Q: A proline sits in a loop at the centre of this site on the endonuclease domain of Rep, the replication-associated protein of beet curly top virus. How should I read mutations in an antibody Fv facing it?

Target: RIQAKNIFLTYPQCSLSKEEALEQIQGIQLSSNKKYIKIARELHEDGQPHLHVLLQLEGKVQITNIRLFDLVSPTRSAHFHPNIQGAKSSSDVKSYVDKDGDTIEWGEF

Starting Fv: VH: QVQLVQSGAEVKKPGASVKVSCKASGYTSTNFYIHWVRQAPGQGLEWMGRILMDRDVTKYAPRLQDRVTMTRDTSTSTVYMELSSLRSEDTAVYYCARLIGDDLVYWGQGTTVTVSS VL: DVVMTQSPLSLPVTLGQPASISCKSSQSLVYDDGIIKLNWFQQRPGQSPRRLIYEASNRASGVPDRFSGSGSGTDFTLKISRVEAEDVGVYYCMQTVSLTYTFGQGTRLEIK

This is the structural model for those sequences.
Amino acid sequence: RIQAKNIFLTYPQCSLSKEEALEQIQGIQLSSNKKYIKIARELHEDGQPHLHVLLQLEGKVQITNIRLFDLVSPTRSAHFHPNIQGAKSSSDVKSYVDKDGDTIEWGEF
Amino acid sequence: QVQLVQSGAEVKKPGASVKVSCKASGYTSTNFYIHWVRQAPGQGLEWMGRILMDRDVTKYAPRLQDRVTMTRDTSTSTVYMELSSLRSEDTAVYYCARLIGDDLVYWGQGTTVTVSS
Amino acid sequence: DVVMTQSPLSLPVTLGQPASISCKSSQSLVYDDGIIKLNWFQQRPGQSPRRLIYEASNRASGVPDRFSGSGSGTDFTLKISRVEAEDVGVYYCMQTVSLTYTFGQGTRLEIK
């Protein structure tokens, strides 16, 4: 029930690599082309890894399937379900995901 | 109860293509990777690539990426590996496998592909 | 491209004696979350491979406790504390730190 072209995904306790997450996210079928993806990996105070994703599309899409962005481990039985939010400002979201450190990018913002 | 069952042996001529199937059963979800590994006679194991059953996410070994294609049919829980422009050195046993970090590691029975003139 | 190098490539062992197989990688297999992306497989004669060890040191279900794995970084070891006749076969290490996986060349274990 999200209609947005800028999508923020948060994967708590997700040990999947940024590179594997990027590959899986690029493979998701959407009604608009993907323009920009930034993935940040952060360790929280309890030592648990989290992935934070900004996904920017060329146009707005409607998201009704809450499992659409689930990720899967290629080497474990684990699946990772994200919190999904439509971003209101991609600049603000990019600033959040654009922290120094453990990040990767694809495409052009 | 988890099984990976592969299609039967193939004999092909150089330059042809082969398509090997791998049917997965006993799973409760379609969101998992299937890997392909081959082994030439008397040789070691070579990882060929992987495909995510739930969607068309593939990754191929760089040495093979120009000749290998992996596809899936989620309605039958089946993946396919197609290797084109076959050469005699492609003669091997081809395995599909689920390679995960717990008790759920399974290999198919293997499919012998023979490339001969 | 992660190169995996096993030694020895051939390992004759007397029944009941220990065996040790080395696997070295061209780059660290320790991922940022501390998980070591190294697996050991066994292939008995005429059979499909099966996994013995995952994440460098965890035994897969049904694997006897005489098998153990150790190591970190780029140097890894598979040990069999007392070799039995059923252990004859080829042993492979495999890395999953990269998106493209690679096996070592294999170590053939034989009873002498």

A: Every structure and binding effect here is a model's prediction, plausible perhaps, but never measured. Numbering runs sequentially along each chain. Antibody residues carry VH or VL, and the rest are the target's. Each step starts from the parent, the best design so far.

Q: What does leucine in place of VH Arg55, in CDR-H2, do?

A: Predicted binding is about the same, so the parent stays. Arginine hydrogen-bonds to the backbone of Gln24 and Asp70, whereas leucine rests against Gly27 and Ile28, apparently an even trade.

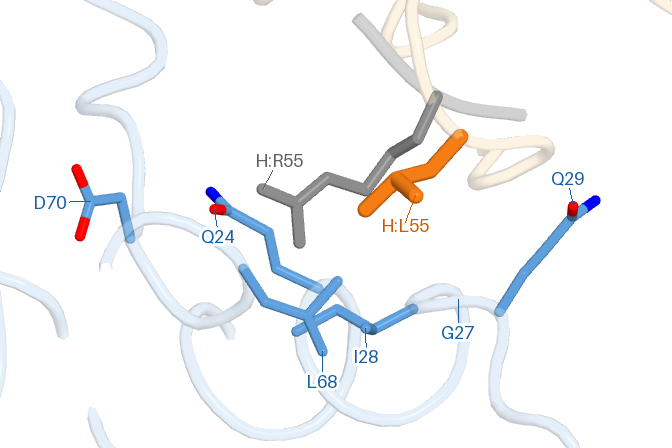
Leucine (orange) in place of VH Arg55 (gray), with target residues including Gln24, Ile28 and Asp70 in blue. Throughout, dashed lines are the polar contacts of just the one model drawn; the text follows the consensus of the predictions, so the two can differ.

Q: And threonine in place of VH Leu52, with phenylalanine in place of VH Arg55?

A: The pair is predicted to bind far more weakly and is dropped. No reliable complex emerges, so losing leucine's packing against Gln24 and Val72 is only a possible cause.

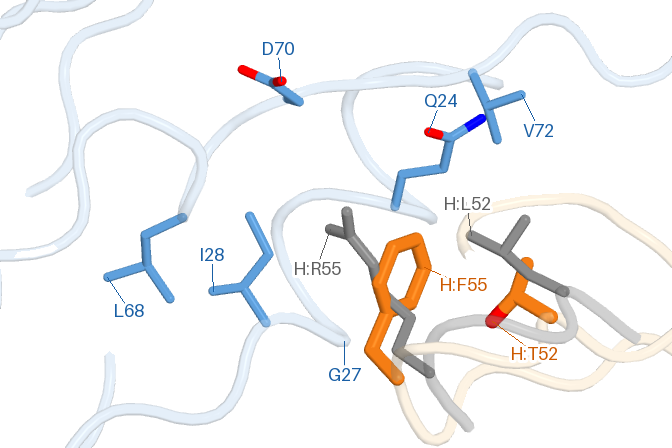
VH Thr52 and VH Phe55, shown with Gln24, Asp70 and Val72.

Q: Serine in place of VH Tyr33, in CDR-H1, and lysine in place of VH Arg55?

A: This too is predicted to bind far more weakly and is discarded. Its placement is uncertain. Serine presumably cannot cover Val72, Ser73 and Pro74 as the ring does, though lysine may share the blame.

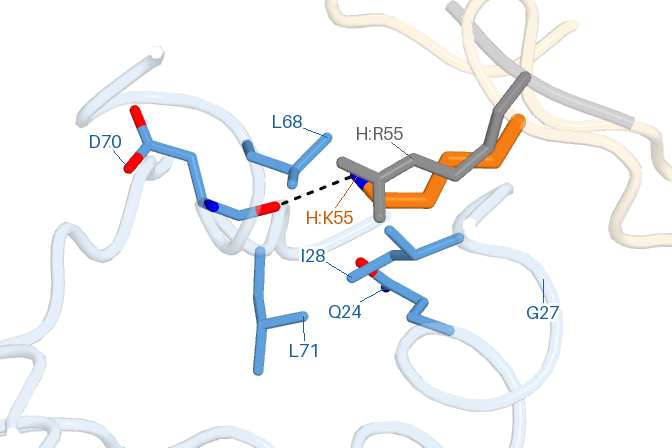
Lysine in place of VH Arg55, with Gln24 and Asp70.

Q: What about glutamate in place of VH Leu99, in CDR-H3, and methionine in place of VL Lys37, in CDR-L1?

A: Much weaker binding is predicted, so neither is kept. The complex cannot be modelled with confidence. The leucine only grazes Pro74 and Thr75, and the lysine has no lasting target contact, so lost contacts explain little.

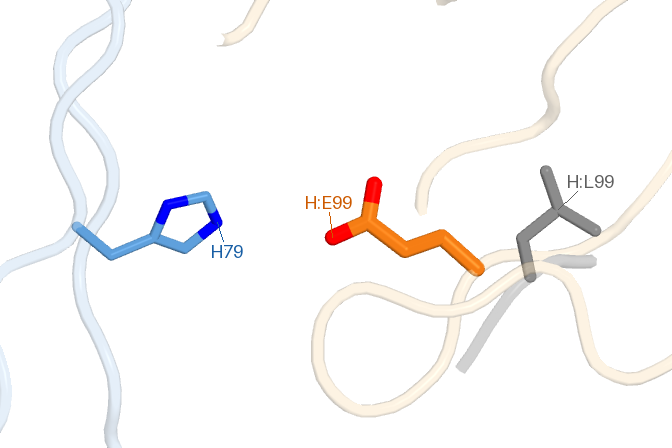
Glutamate in place of VH Leu99, with His79, the parent overlaid on the new pose.

Q: Phenylalanine in place of VH Tyr33?

A: It is predicted to bind more tightly and becomes the parent. The ring still covers Val72 through Pro74, and packing replaces the hydrogen bond to Gln24. The hydroxyl seems dispensable, although the contacts don't clearly explain the gain.

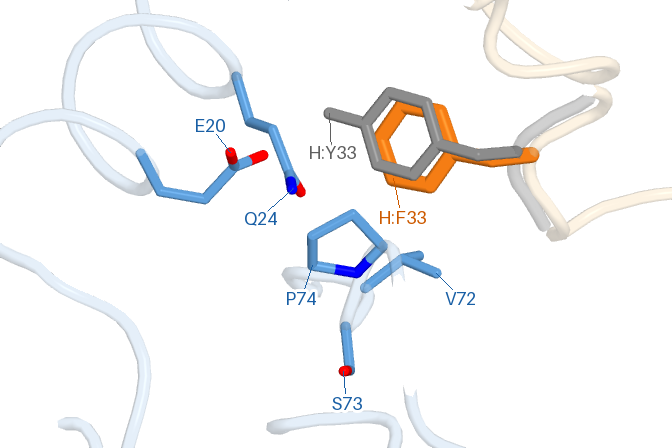
Phenylalanine in place of VH Tyr33, with Gln24, Val72 and Pro74.

Q: Tyrosine in place of VH Phe33, with glycine in place of VL Ser98, in CDR-L3?

A: That design is predicted to bind more weakly, and the parent stands. Tyrosine hydrogen-bonds to Glu20 and Gln24, perhaps without repaying the cost of shedding water. VL position 98 has no stable contact either way.

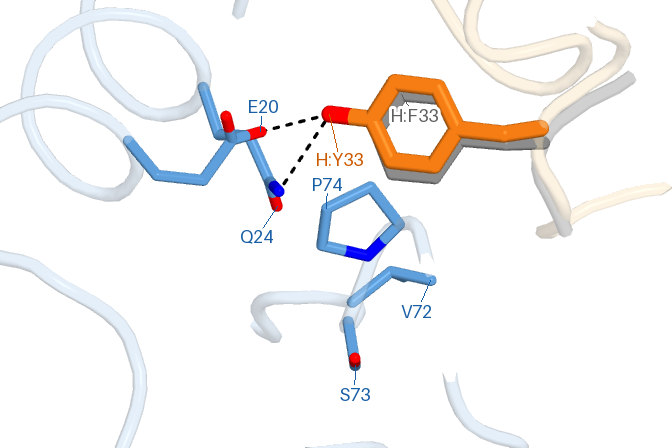
Tyrosine in place of VH Phe33, with Glu20, Gln24 and Pro74.

Q: Methionine in place of VH His35, and histidine in place of VH Val57?

A: Predicted binding hardly moves, and neither is adopted. In CDR-H1, methionine gives up a faint touch on Pro74. In CDR-H2, histidine keeps valine's packing against Glu23 and Gln24 but misses Gly27.

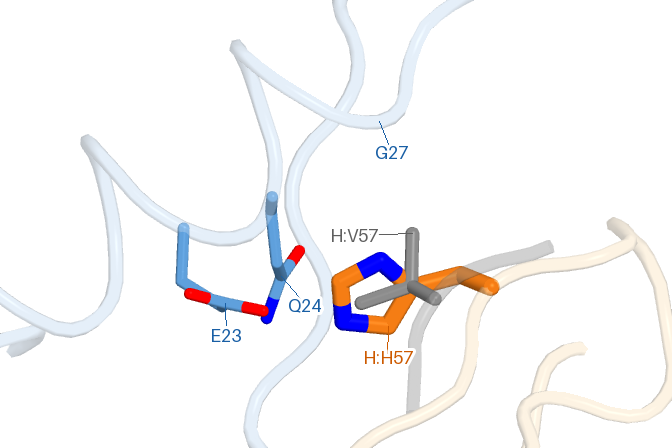
Histidine in place of VH Val57, with Glu23, Gln24 and Gly27.

Q: Tyrosine in place of VH Phe33, now with leucine in place of VH Ile100?

A: The Fv is predicted to bind much like the parent, which stays. Tyrosine regains the bond to Gln24, while leucine in CDR-H3 touches Ser77 but leaves Arg76. Why this pairing tolerates tyrosine is unclear.

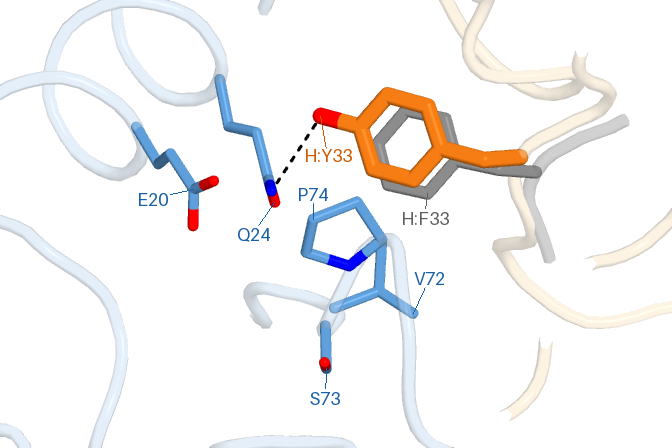
Tyrosine in place of VH Phe33, with Gln24, Val72 and Ser73.

Q: How does tyrosine in place of VH Leu99 fare?

A: Predicted binding is level, so leucine remains. The ring lies along Pro74, Thr75 and Arg76, a stretch leucine scarcely reaches, and its backbone bonds to Ser77. Contacts lost elsewhere, with Gly27 and Leu16, may offset that.

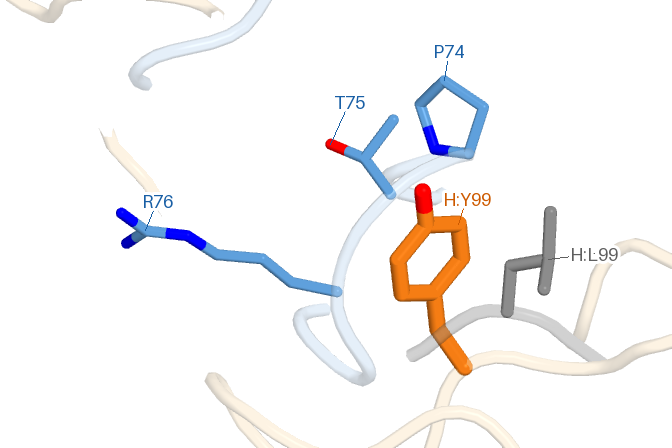
Tyrosine in place of VH Leu99, with Pro74, Thr75 and Arg76.

Q: Aspartate in place of VH Gly101, and phenylalanine in place of VL Tyr31?

A: No real change in binding is predicted, and the parent holds. In CDR-H3, aspartate keeps glycine's backbone bond to Thr75 and adds packing there. In CDR-L1, phenylalanine stays against Ser17 but loses Leu16.

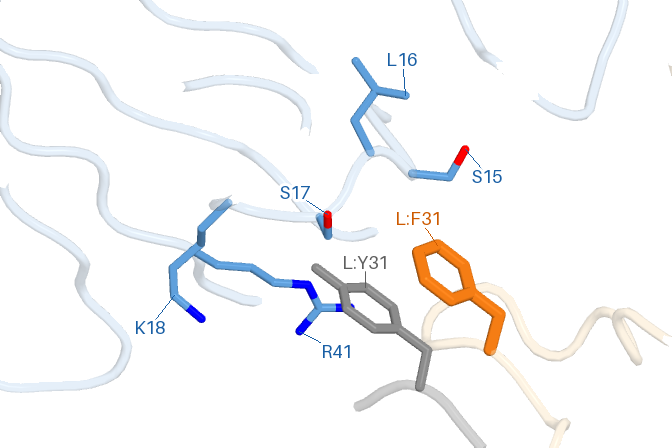
Phenylalanine in place of VL Tyr31, with Leu16 and Ser17.

Q: Glutamate in place of VH Gly101, and glycine in place of VH Val105?

A: This Fv is predicted to bind more tightly, and both mutations carry forward. Glutamate keeps the backbone bond, leans on Thr75 and forms a salt bridge to Arg76, which the shorter aspartate does not. That plausibly helps, but VH Gly105, though off the interface, could contribute through loop shape.

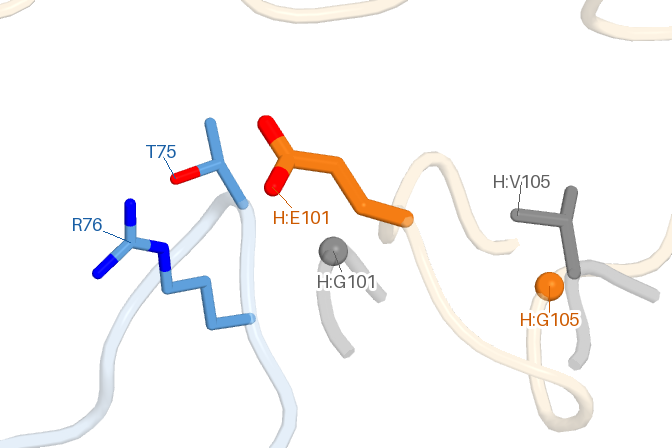
VH Glu101 and VH Gly105, shown with Thr75 and Arg76.

Q: Phenylalanine in place of VL Asp32, and isoleucine in place of VL Leu99?

A: Tighter binding is predicted, making this the parent. The aspartate pairs with Arg41 but sits near the like-charged VH Asp102. Phenylalanine removes that likely repulsion and spreads across Ser15, Leu16, Arg41 and Pro49. In CDR-L3, isoleucine adds Glu23 to leucine's contacts with Glu19 and Glu20. Either mutation could be responsible.

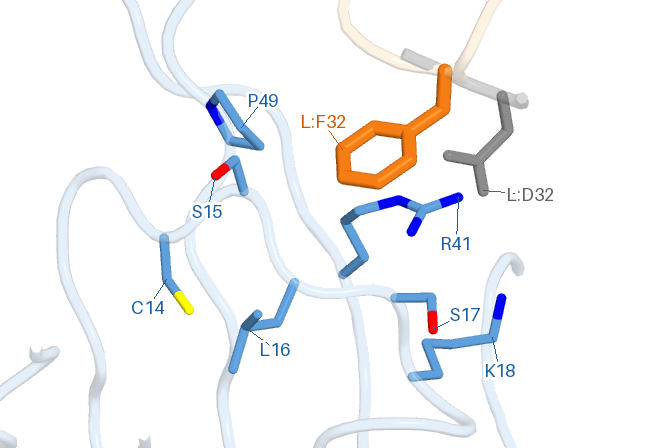
Phenylalanine in place of VL Asp32, with Ser15, Leu16, Arg41 and Pro49.

Q: Tyrosine in place of VH Arg55, with methionine in place of VL Lys37?

A: The combination is predicted to bind more weakly and is set aside. Tyrosine keeps the bond to Asp70's backbone and adds Leu68 and Ile28, while methionine only brushes Arg76. VH Asn31 loses its hold on His79, which may matter.

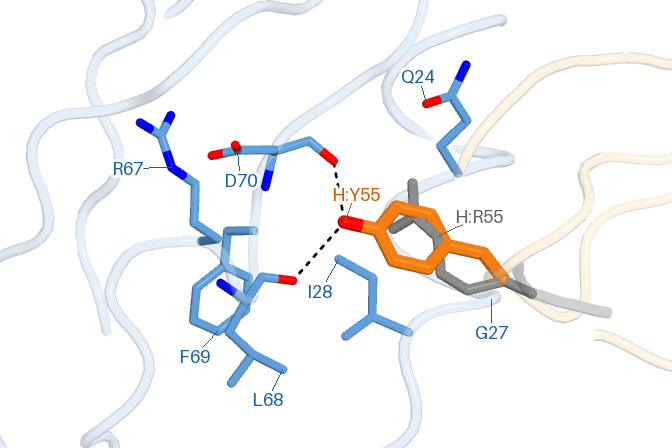
Tyrosine in place of VH Arg55, with Ile28, Leu68 and Asp70.

Q: And tyrosine in place of VH Arg55, with aspartate in place of VH Asn31?

A: It is predicted to bind slightly more weakly, so the parent stays. Aspartate preserves CDR-H1's contacts with His79, while tyrosine bonds to the backbone of Leu68 instead of Asp70. Reduced CDR-H3 packing on Thr75 and Arg76 might explain the slip.

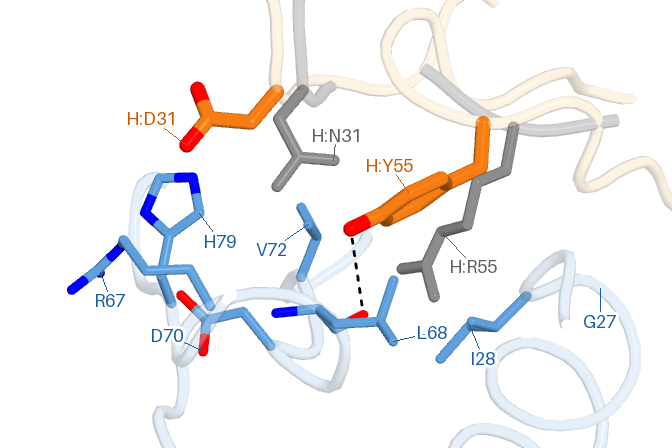
VH Tyr55 and VH Asp31, shown with Leu68, Asp70 and His79.

Q: Phenylalanine in place of VL Tyr31, and serine in place of VL Phe32?

A: Predicted binding is essentially unchanged, and neither is kept. Phenylalanine still touches Ser17, without the hydrogen bond. Serine exchanges broad packing for a hydrogen bond to Arg41, suggesting that VL position 32 can do without a ring.

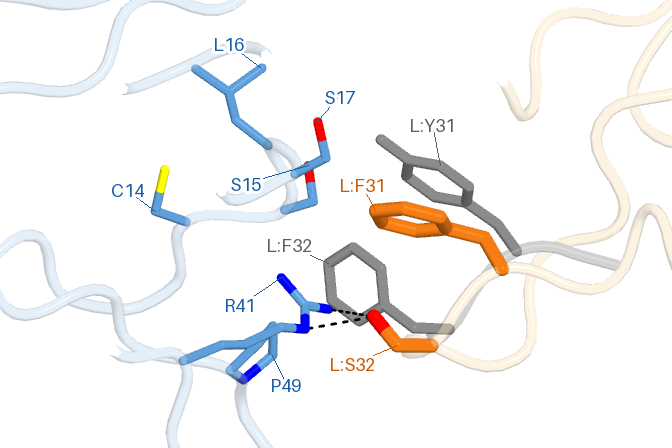
VL Phe31 and VL Ser32, shown with Ser17, Arg41 and Pro49.

Q: Tryptophan in place of VH Phe33, with serine in place of VL Phe32?

A: This one is predicted to bind more weakly and is dropped. Tryptophan bonds to the backbone of Val72 and Ser73, serine bonds to Ser15 and Arg41, and VH Ile100 comes off Thr75 and Arg76. Since serine is tolerated in the previous step, the bulkier ring is the likelier cause.

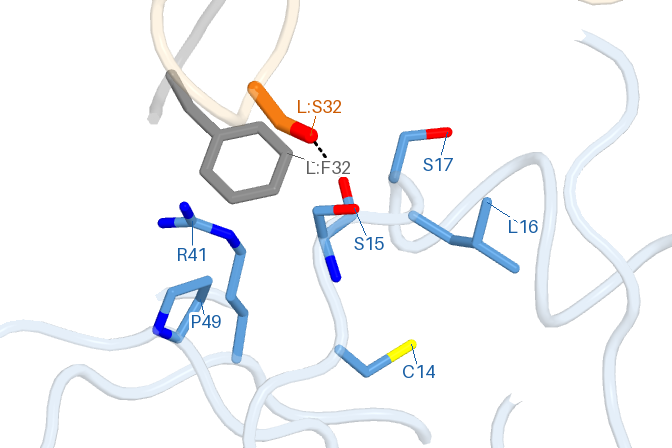
Serine in place of VL Phe32, with Ser15, Ser17 and Arg41.

Q: Glutamine in place of VH Ile100, and tryptophan in place of VL Tyr31?

A: Weaker binding is predicted, so the parent remains. Glutamine retains isoleucine's packing and adds bonds to the backbone of Ser73 and Arg76. Tryptophan shifts a hydrogen bond from Ser17 to Ser15. Meanwhile VH Asn31 lets go of His79, possibly outweighing the additions.

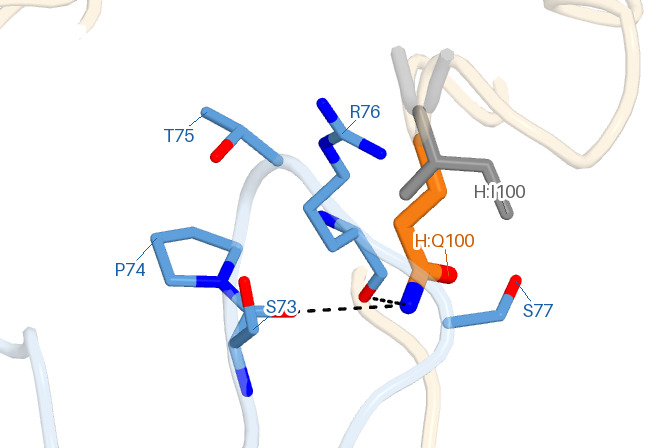
Glutamine in place of VH Ile100, with Ser73, Thr75 and Arg76.

Q: Threonine in place of VL Tyr31?

A: It is predicted to bind about as tightly and is not adopted. Threonine loses tyrosine's hydrogen bond and packing at Ser17, so those contacts seem to contribute little.

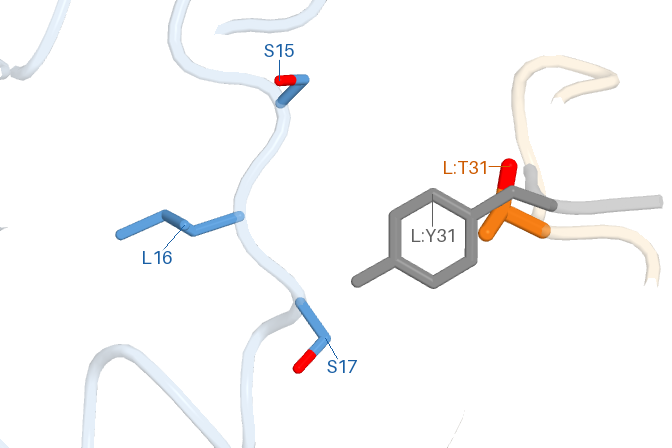
Threonine in place of VL Tyr31, with Ser15, Leu16 and Ser17.

Q: Which design comes out best?

A: The one carrying VH Phe33, VH Glu101, VH Gly105, VL Phe32 and VL Ile99. It is predicted to bind far more tightly than the starting Fv, with a confidently modelled interface.

Final Fv: VH: QVQLVQSGAEVKKPGASVKVSCKASGYTSTNFFIHWVRQAPGQGLEWMGRILMDRDVTKYAPRLQDRVTMTRDTSTSTVYMELSSLRSEDTAVYYCARLIEDDLGYWGQGTTVTVSS VL: DVVMTQSPLSLPVTLGQPASISCKSSQSLVYFDGIIKLNWFQQRPGQSPRRLIYEASNRASGVPDRFSGSGSGTDFTLKISRVEAEDVGVYYCMQTVSITYTFGQGTRLEIK

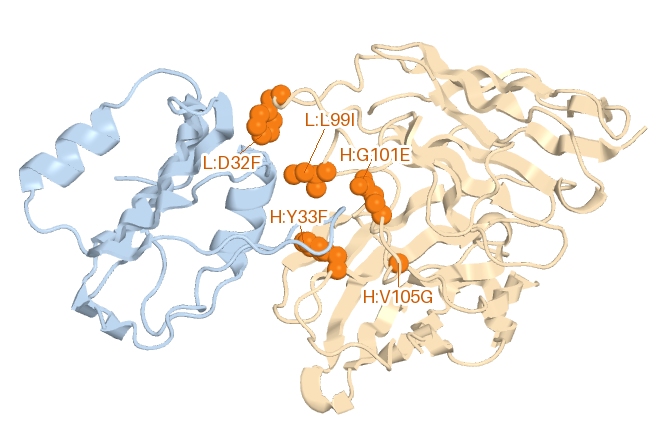
The whole complex, with the target pale blue, the Fv pale orange and the mutated side chains as orange spheres.

Q: So what does this target want from a binder?

A: The predictions favor a grip on the loop from Val72 to His79. That means phenylalanine at VH 33 against Val72 and Pro74, a branched hydrophobic residue at VH 100, an acid at VH 101 long enough to reach Arg76, and a hydrogen-bonding partner for His79 at VH 31. Beside that loop, they favor an uncharged residue at VL 32 together with isoleucine at VL 99, while VH Arg50 and VH Lys59 pair with Glu20 and Glu23. Among the gains, only that of VH Phe33 is isolated.

VL 31 is forgiving, and VH 55 accepts arginine or leucine. The predictions disfavor designs with serine or tryptophan at VH 33, an aromatic ring at VH 55, glutamate at VH 99 or glutamine at VH 100, though each of those warnings rests on paired mutations.